User: My nanobody covers a mostly helical surface, plus a short loop, on a CZB domain-containing protein from a Polyangiaceae bacterium.

Target: MKVDDAIAAHSKWKQRLKAYVDGSSKEKLSCDVVGKDDQCDLGRWLHSNDAKKLGAKAAELIPAHAEFHRCAADIVRCADHGKKAEAESKLAMGKDFSVVSAKVVTMLSALRAIMP

Starting nanobody: QVQLQESGGGLVQAGGSLRLSCAKSGRTYGVFEMGWFRQAPGKEREFVAAIDWNYGFRNYADSVKGRFTILRDKGMNTAYLQMNSLEPEDTAVYYCAAELILTKKYSVEQFWGQGTQVTVSS

The two are predicted to dock like this:
């Protein structure tokens, strides 16, 4: 797993979700699939032996990454249930998704500094 | 601490344009998002626009899409809000906001400017 690829992927989720909520995206997102933190490259790597060898910095990313996916799934759920205004509000500056997205990217940057 | 200084507000006729500026200063390392909120008399403060500081992704309220553009100049530590096709309903105090993440605790702090008045006459 390349940390810079994980940073790029997770940094683009806000734009991806915004397009989904706006109806301009051609993607079919499922809140059940989006909410699974172990189906992306980072999630699979976080549960690997290689990640476990990195100790606390990798371990603290696990719950933040899970919260990232939970927040994203909630936005998809709102959009799919016709609650566009609520979904847009959840994407706004200062809301949970924006905060946890910043945490995940920042933790990944710290992890990059200690990876071989 | 982050300090935010807004400028560019004023009185403009409907259909006109204004550009707001918000310069950040102080301990700005870790600012990851800047944006604008507005508050009209008797209303709650509402989100207008935000820009991801590092990656430049932009987000707008539906009421301003196509008319307002948020921009950033990293070298000047400044965000801008270009407001075109202004309507009387855009009359409000506009507040710049910034969010900063602390790398040690991974905590997010929010900072606000003093606000600048925008008045759109019919």

What is that surface like?

Advisor: It has a polar stretch around K14, Q15 and K18, a loop at A92, M93 and G94, and a helical face including A102 and T106. All structures and outcomes here are computed predictions, not assay results. Numbering is sequential along each chain, with no antibody scheme. Edits are always in the binder, and each mutant is compared with the parent sequence, the best design so far.

User: In F32T/T103A, the old CDR1 phenylalanine rests on target A102, and the CDR3 threonine grazes target T106. Is predicted affinity gained or lost?

Advisor: Much is predicted to be lost. No reliable pose emerges, so the new contacts are unknown, though removing the ring may cost nonpolar packing.

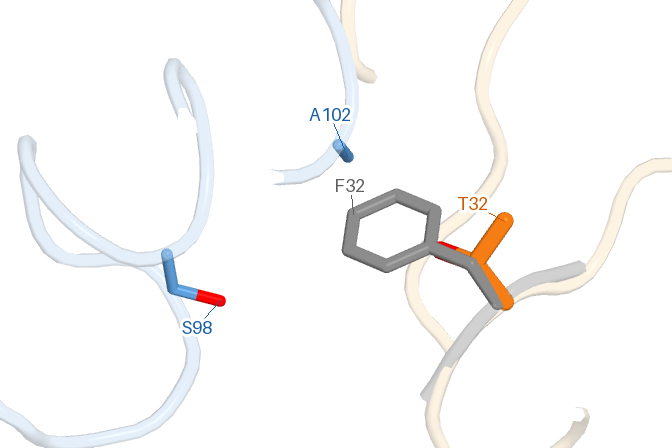
F32T overlaid on the earlier pose, with the old side chain gray, the new one orange, and target S98 and A102 blue. Dashes in these pictures mark polar contacts in a single prediction; the text follows the consensus of the predictions, so the two can differ.

User: F32R/Y55F changes that same ring and a CDR2 tyrosine lying against target S11. True or false: it would impair recognition?

Advisor: True, predicted recognition suffers badly, again without a dependable pose. Losing F32 is the shared suspect, but neither mutant isolates it.

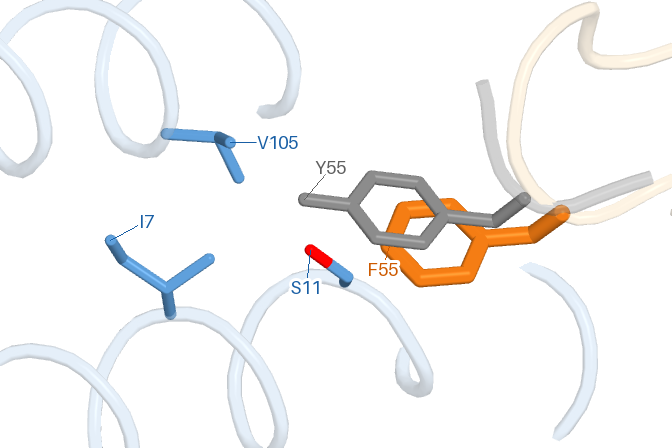
Y55F beside target I7, S11 and V105.

User: What is your verdict on Y55N/I101V? Binder Y55 meets target S11, while I101 in CDR3 contacts target A102, K103 and T106.

Advisor: Favourable: predicted binding rises, and this becomes the parent sequence. N55 only brushes target S11, and V101 keeps target A102 and T106. Binder F57 gains target K14 and K18, and binder V108 gains target K103. Smaller side chains may let their neighbours settle closer.

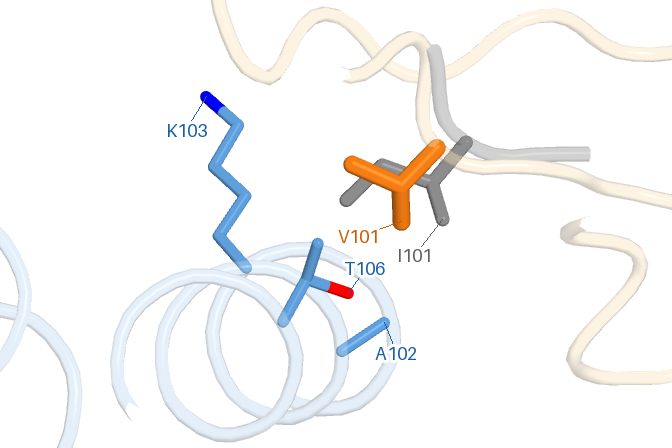
I101V with target A102, K103 and T106.

User: Is N54V/F57Y, in CDR2, worth synthesizing for tighter binding? N54 has no stable contact, and F57 lies against target K14, Q15 and K18.

Advisor: No, it is predicted to bind worse. Y57 keeps only target Q15, and binder N59 loses its hydrogen bond to the target's L91 backbone, suggesting a looser CDR2.

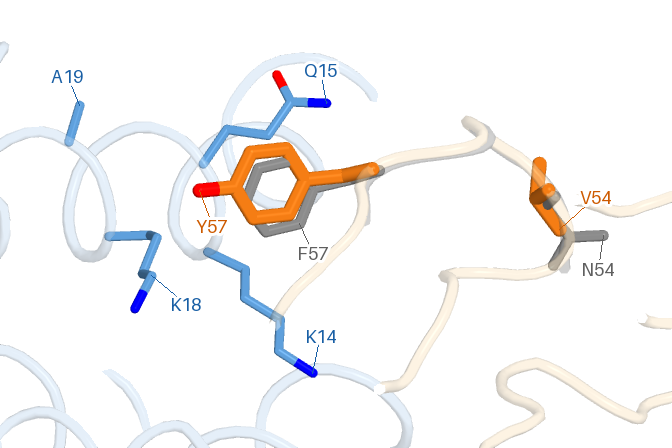
N54V/F57Y with target K14, Q15, K18 and A19.

User: Does G30S/Q110L gain or lose predicted affinity? G30 in CDR1 makes no lasting contact, and Q110 in CDR3 skims target G94.

Advisor: It loses predicted affinity. L110 reaches target M93 and G94, but the pose shifts, separating binder F47 from target A92 and binder F57 from target K14 and K18. Those losses may outweigh the new packing.

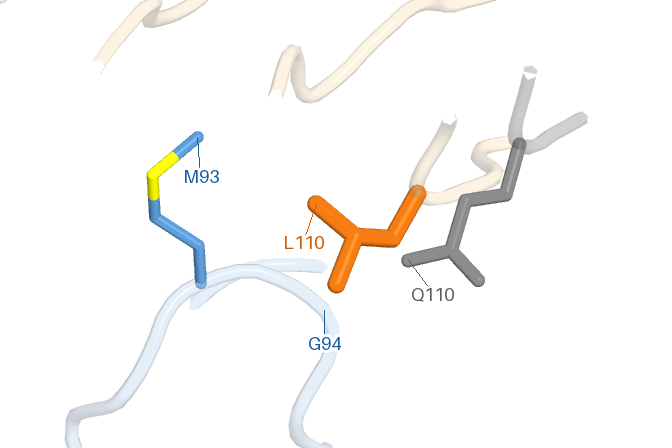
Q110L beside target M93 and G94.

User: F57W/V108L enlarges the ring on target K14, Q15 and K18, and the CDR3 valine on target V99 and K103. Would recognition suffer?

Advisor: Yes, severely, in the prediction. W57 contacts target S11 and K12 and hydrogen-bonds to Q15, but leaves K14 and K18. L108 retains only target V99. The extra bulk may fit poorly at either site.

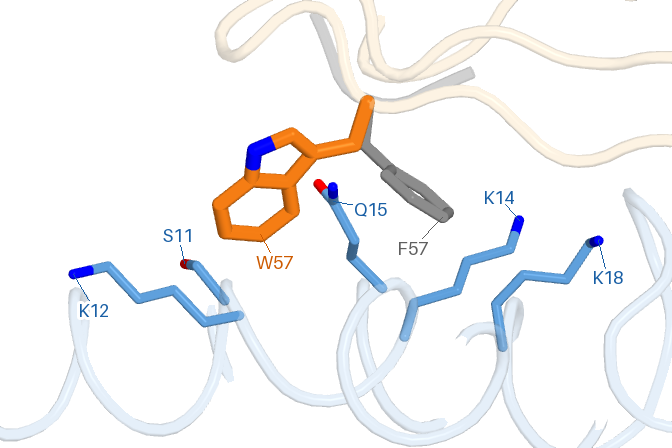
F57W with target S11, K12, K14, Q15 and K18.

User: How do you judge F57N/N59E? Besides that ring, it replaces a CDR2 asparagine that hydrogen-bonds to target K18 and the L91 backbone.

Advisor: Very unfavourable: modelled binding drops sharply. E59 forms a salt bridge with target K14 and touches K18, but both hydrogen bonds go. N57 keeps only target Q15, and binder F47 leaves the target loop. The new charge pair apparently cannot compensate.

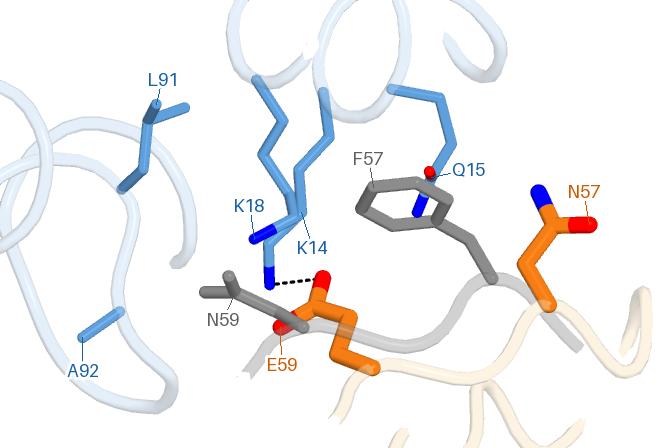
F57N/N59E with target K14, Q15, K18, L91 and A92.

User: Should I make M34K/E99G? M34 in CDR1 grazes target M93, while E99 in CDR3 sits against it and hydrogen-bonds to the target's G94 backbone.

Advisor: No, expect far weaker binding, with no trustworthy pose. Position 34 usually points into a nanobody's core, where lysine could be disruptive, and glycine may loosen CDR3.

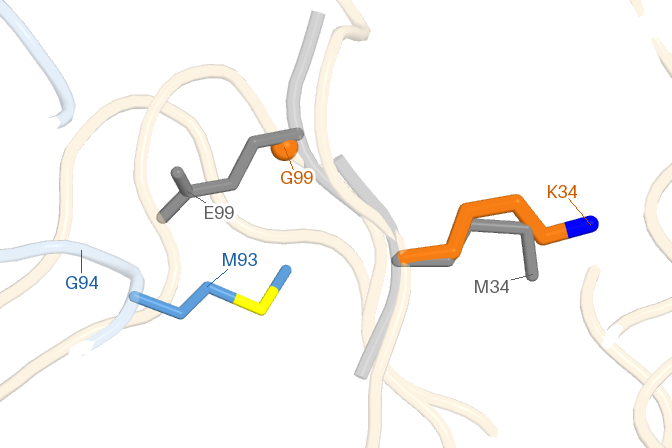
M34K/E99G overlaid on the earlier pose, with target M93 and G94.

User: F32I/Q110L replaces the ring on target A102 and the glutamine skimming target G94. Which way does predicted affinity go?

Advisor: It is predicted to fall steeply, and the binder cannot be placed reliably. Hydrophobicity alone may not suffice at position 32, although Q110L also appeared in an earlier loss.

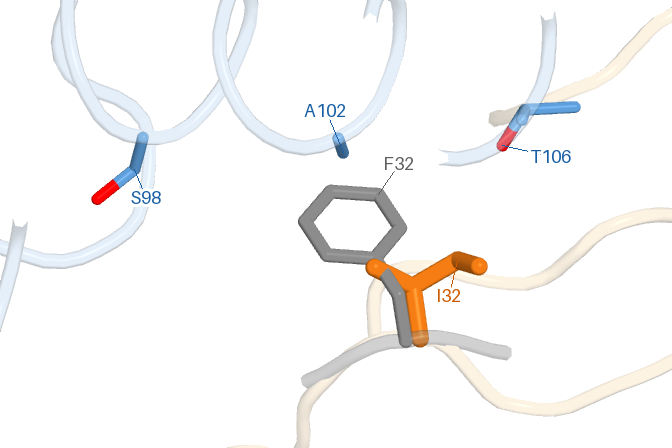
F32I overlaid on the earlier pose, with target S98, A102 and T106.

User: G35 in CDR1 lightly touches target M93, and Y106 in CDR3 lies on target E60, T106 and M107. G35I/Y106F would impair recognition: true?

Advisor: True, predicted recognition is greatly impaired, with no clear pose. Isoleucine might crowd target M93, or the tyrosine hydroxyl might matter.

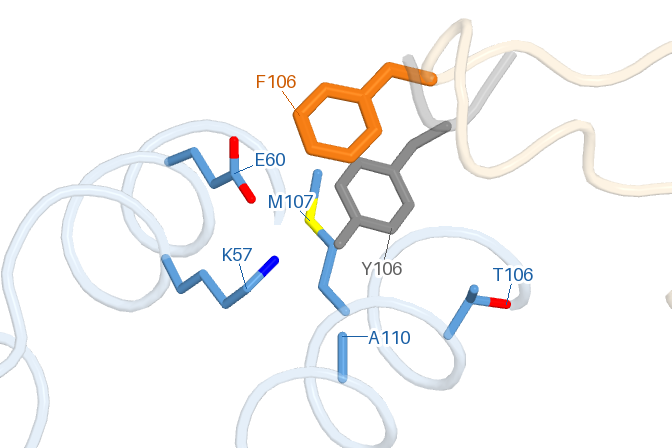
Y106F overlaid on the earlier pose, with target K57, E60, T106, M107 and A110.

User: And your verdict on G35E/Y106N, replacing the same residues with the same contacts?

Advisor: Strongly unfavourable for predicted binding. Without a credible pose I can only infer that glutamate buries a charge near target M93, or that asparagine gives up useful ring packing.

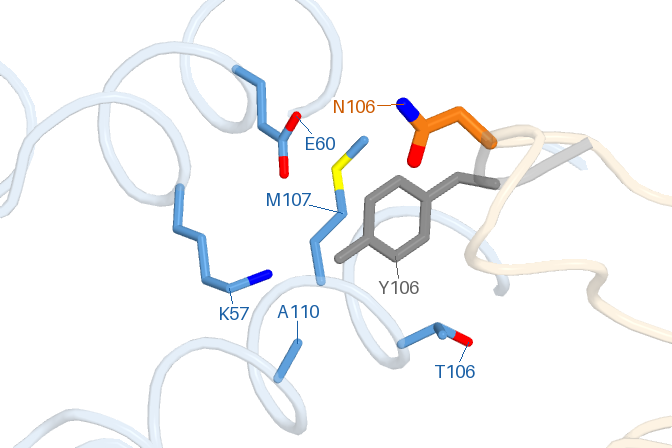
Y106N overlaid on the earlier pose, with target K57, E60, T106, M107 and A110.

User: Is F57Y/E99L worth making? F57 covers target K14, Q15 and K18, and E99 engages target M93 and G94.

Advisor: Likely yes: predicted binding improves, making this the parent sequence. Y57 holds target K14 and Q15, L99 makes only glancing contacts, and binder F32 gains target V105, though binder V108 loses target K103. Removing a partly buried charge may help, but neither edit is tested alone, and F57Y fared worse alongside N54V.

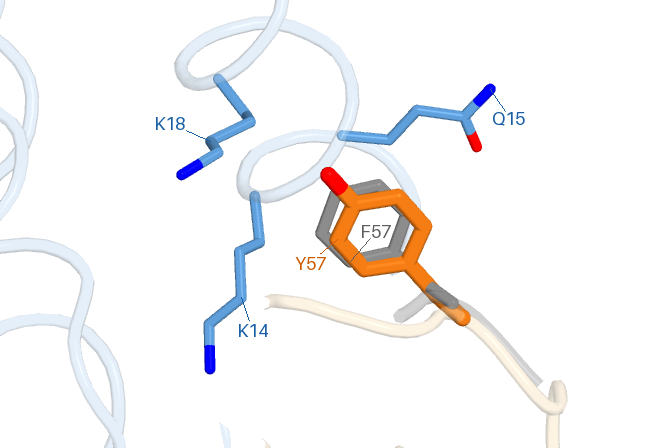
F57Y with target K14, Q15 and K18.

User: Y29F/N54V changes CDR1 and CDR2 residues without stable contacts. Is that a predicted gain or loss?

Advisor: A loss of predicted affinity. F29 reaches target T106, and V54 brushes target I7, S11 and V105. However, binder F47 and A50 lose their hold on the target loop, which may matter more.

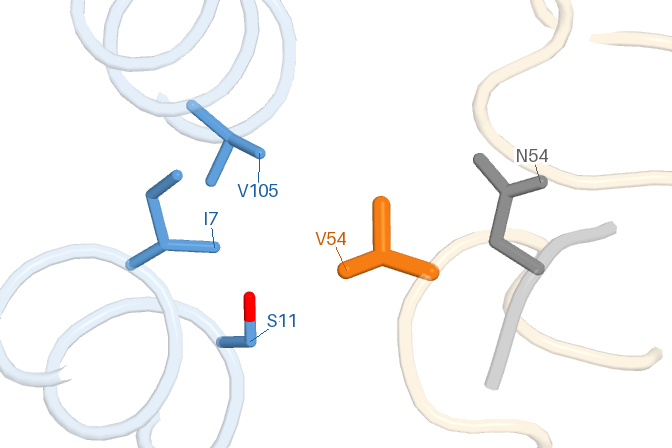
N54V with target I7, S11 and V105.

User: T28 in CDR1 has no regular partner, and Q110 grazes target M93 and G94. Is it true that T28G/Q110L would hurt recognition?

Advisor: Yes, computed recognition declines. G28 stays unengaged, L110 presses on both loop residues, and binder D52 gains a salt bridge to target K14. Yet binder F47 and A50 again leave the loop, a plausible cause.

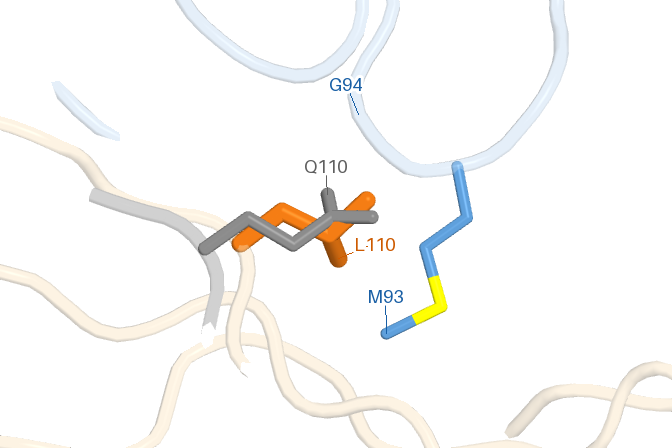
Q110L with target M93 and G94.

User: How would you rate Y57R/A97T? Y57 rests on target K14 and Q15, and A97 in CDR3 on target M93.

Advisor: Very unfavourable: predicted binding plunges. R57 keeps only target Q15. T97 still meets target M93, but binder framework residues F37 and F47 lose it. The target's lysines may repel arginine, and threonine may crowd the methionine.

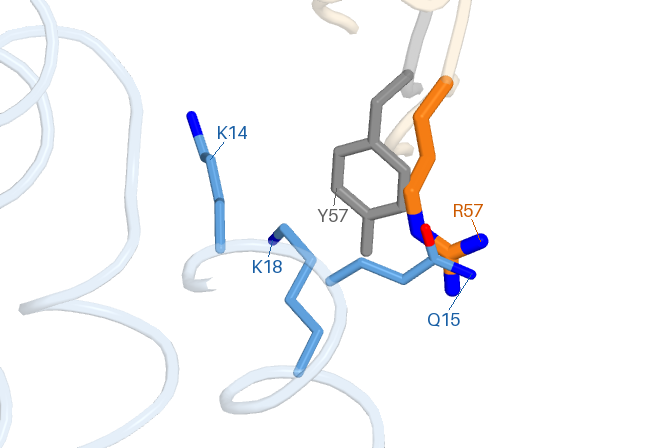
Y57R with target K14, Q15 and K18.

User: Would T28G/D52N merit synthesis? Neither T28 nor D52, in CDR2, touches the target consistently.

Advisor: No, it is expected to bind worse. Neither new residue makes steady contact, so any effect seems indirect. Binder F47 loses target M93, and binder N59 and Y60 lose hydrogen bonds to target L91 and K18, respectively.

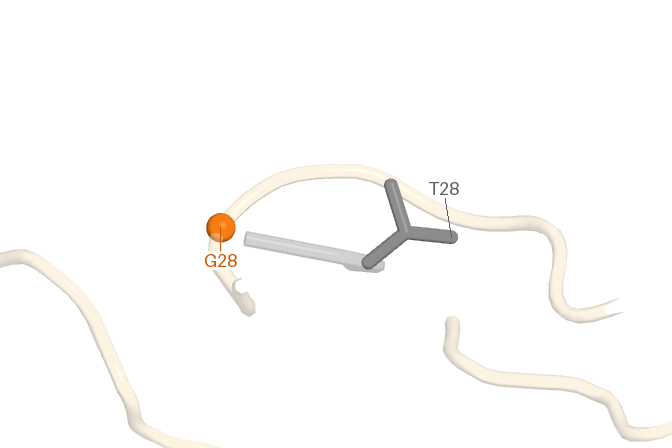
T28G, with the old binder overlaid on the new pose and no target residue close enough to draw.

User: Does F32I/Y106R raise or lower predicted affinity? F32 now contacts target A102 and V105, and Y106 contacts target K103, T106 and M107.

Advisor: It lowers predicted affinity greatly. I32 keeps only target A102. R106 trades its packing for a salt bridge with target E60, while approaching the positive target K57. Rings probably suit this helical face better.

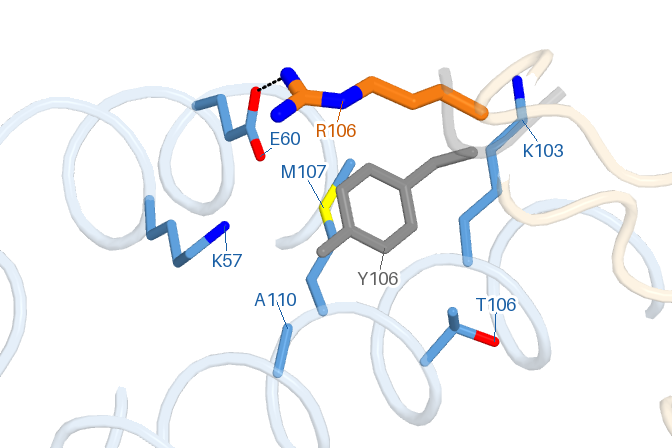
Y106R with target K57, E60, K103, T106, M107 and A110.

User: A50L/Y57E changes a CDR2 alanine on target M93 and the tyrosine on target K14 and Q15. Would recognition be impaired?

Advisor: Yes, modelled recognition weakens. L50 still touches target M93, but binder F47 loses the loop, and E57 keeps only target Q15. Leucine may crowd its neighbour, and a negative charge seems no substitute for the ring.

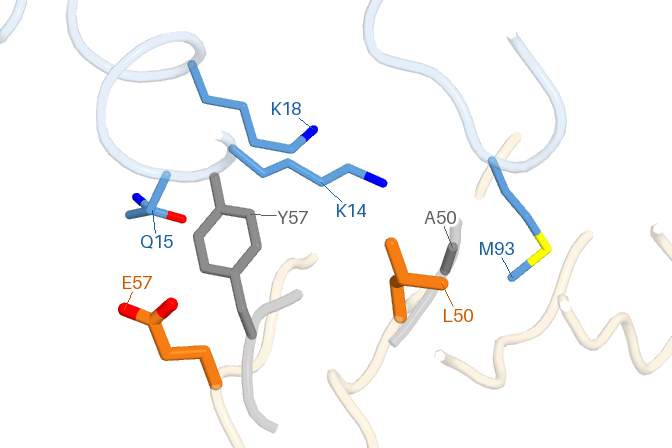
A50L/Y57E with target K14, Q15, K18 and M93.

User: What is the verdict on G35T/V101Y? G35 skims target M93, and V101 sits against target A102 and T106.

Advisor: Highly unfavourable for predicted binding, with no reliable pose. Either larger side chain could overfill a tight space.

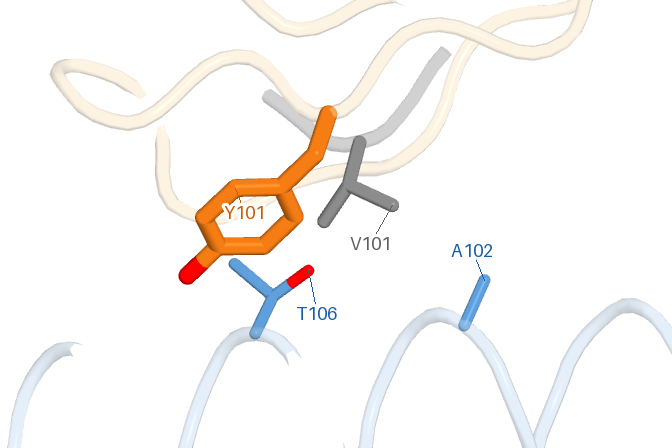
V101Y overlaid on the earlier pose, with target A102 and T106.

User: Which design comes out best?

Advisor: The one carrying Y55N/F57Y/E99L/I101V. It is predicted to bind better than the start, with moderate confidence in its interface.

Final nanobody: QVQLQESGGGLVQAGGSLRLSCAKSGRTYGVFEMGWFRQAPGKEREFVAAIDWNNGYRNYADSVKGRFTILRDKGMNTAYLQMNSLEPEDTAVYYCAALLVLTKKYSVEQFWGQGTQVTVSS

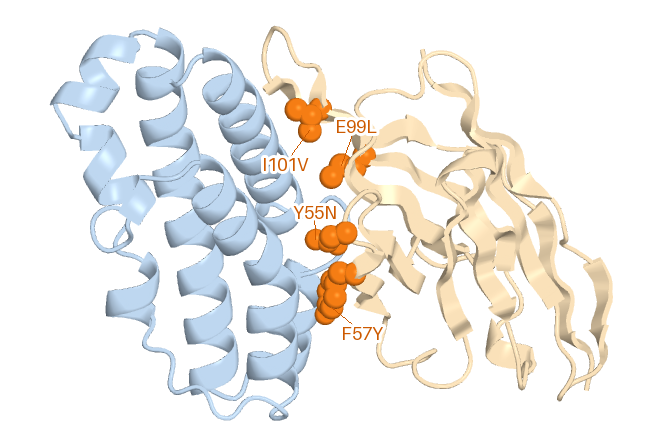
The final complex, with the target pale blue, the binder pale orange and side chains differing from the start as orange spheres.

User: What does this target want from a binder?

Advisor: The predictions favour a snug pocket for target M93, lined by binder F37 and F47, with small residues at 35, 50 and 97. On the target's helical face, they favour aromatic binder residues at 32 and 106 and compact valines at 101 and 108.

At the polar stretch, they favour phenylalanine or tyrosine at binder position 57 and hydrogen bonds from N59. The best design also keeps salt bridges from binder E33 and K65 to target K14 and D22, and carries asparagine at 55 and leucine at 99.

Because the edits come in pairs, individual preferences remain inferences. Overall, the predictions argue against crowding the methionine pocket, swapping the rings at 32, 57 or 106 for charges, and adding peripheral contacts at the expense of binder F47's hold on the target loop.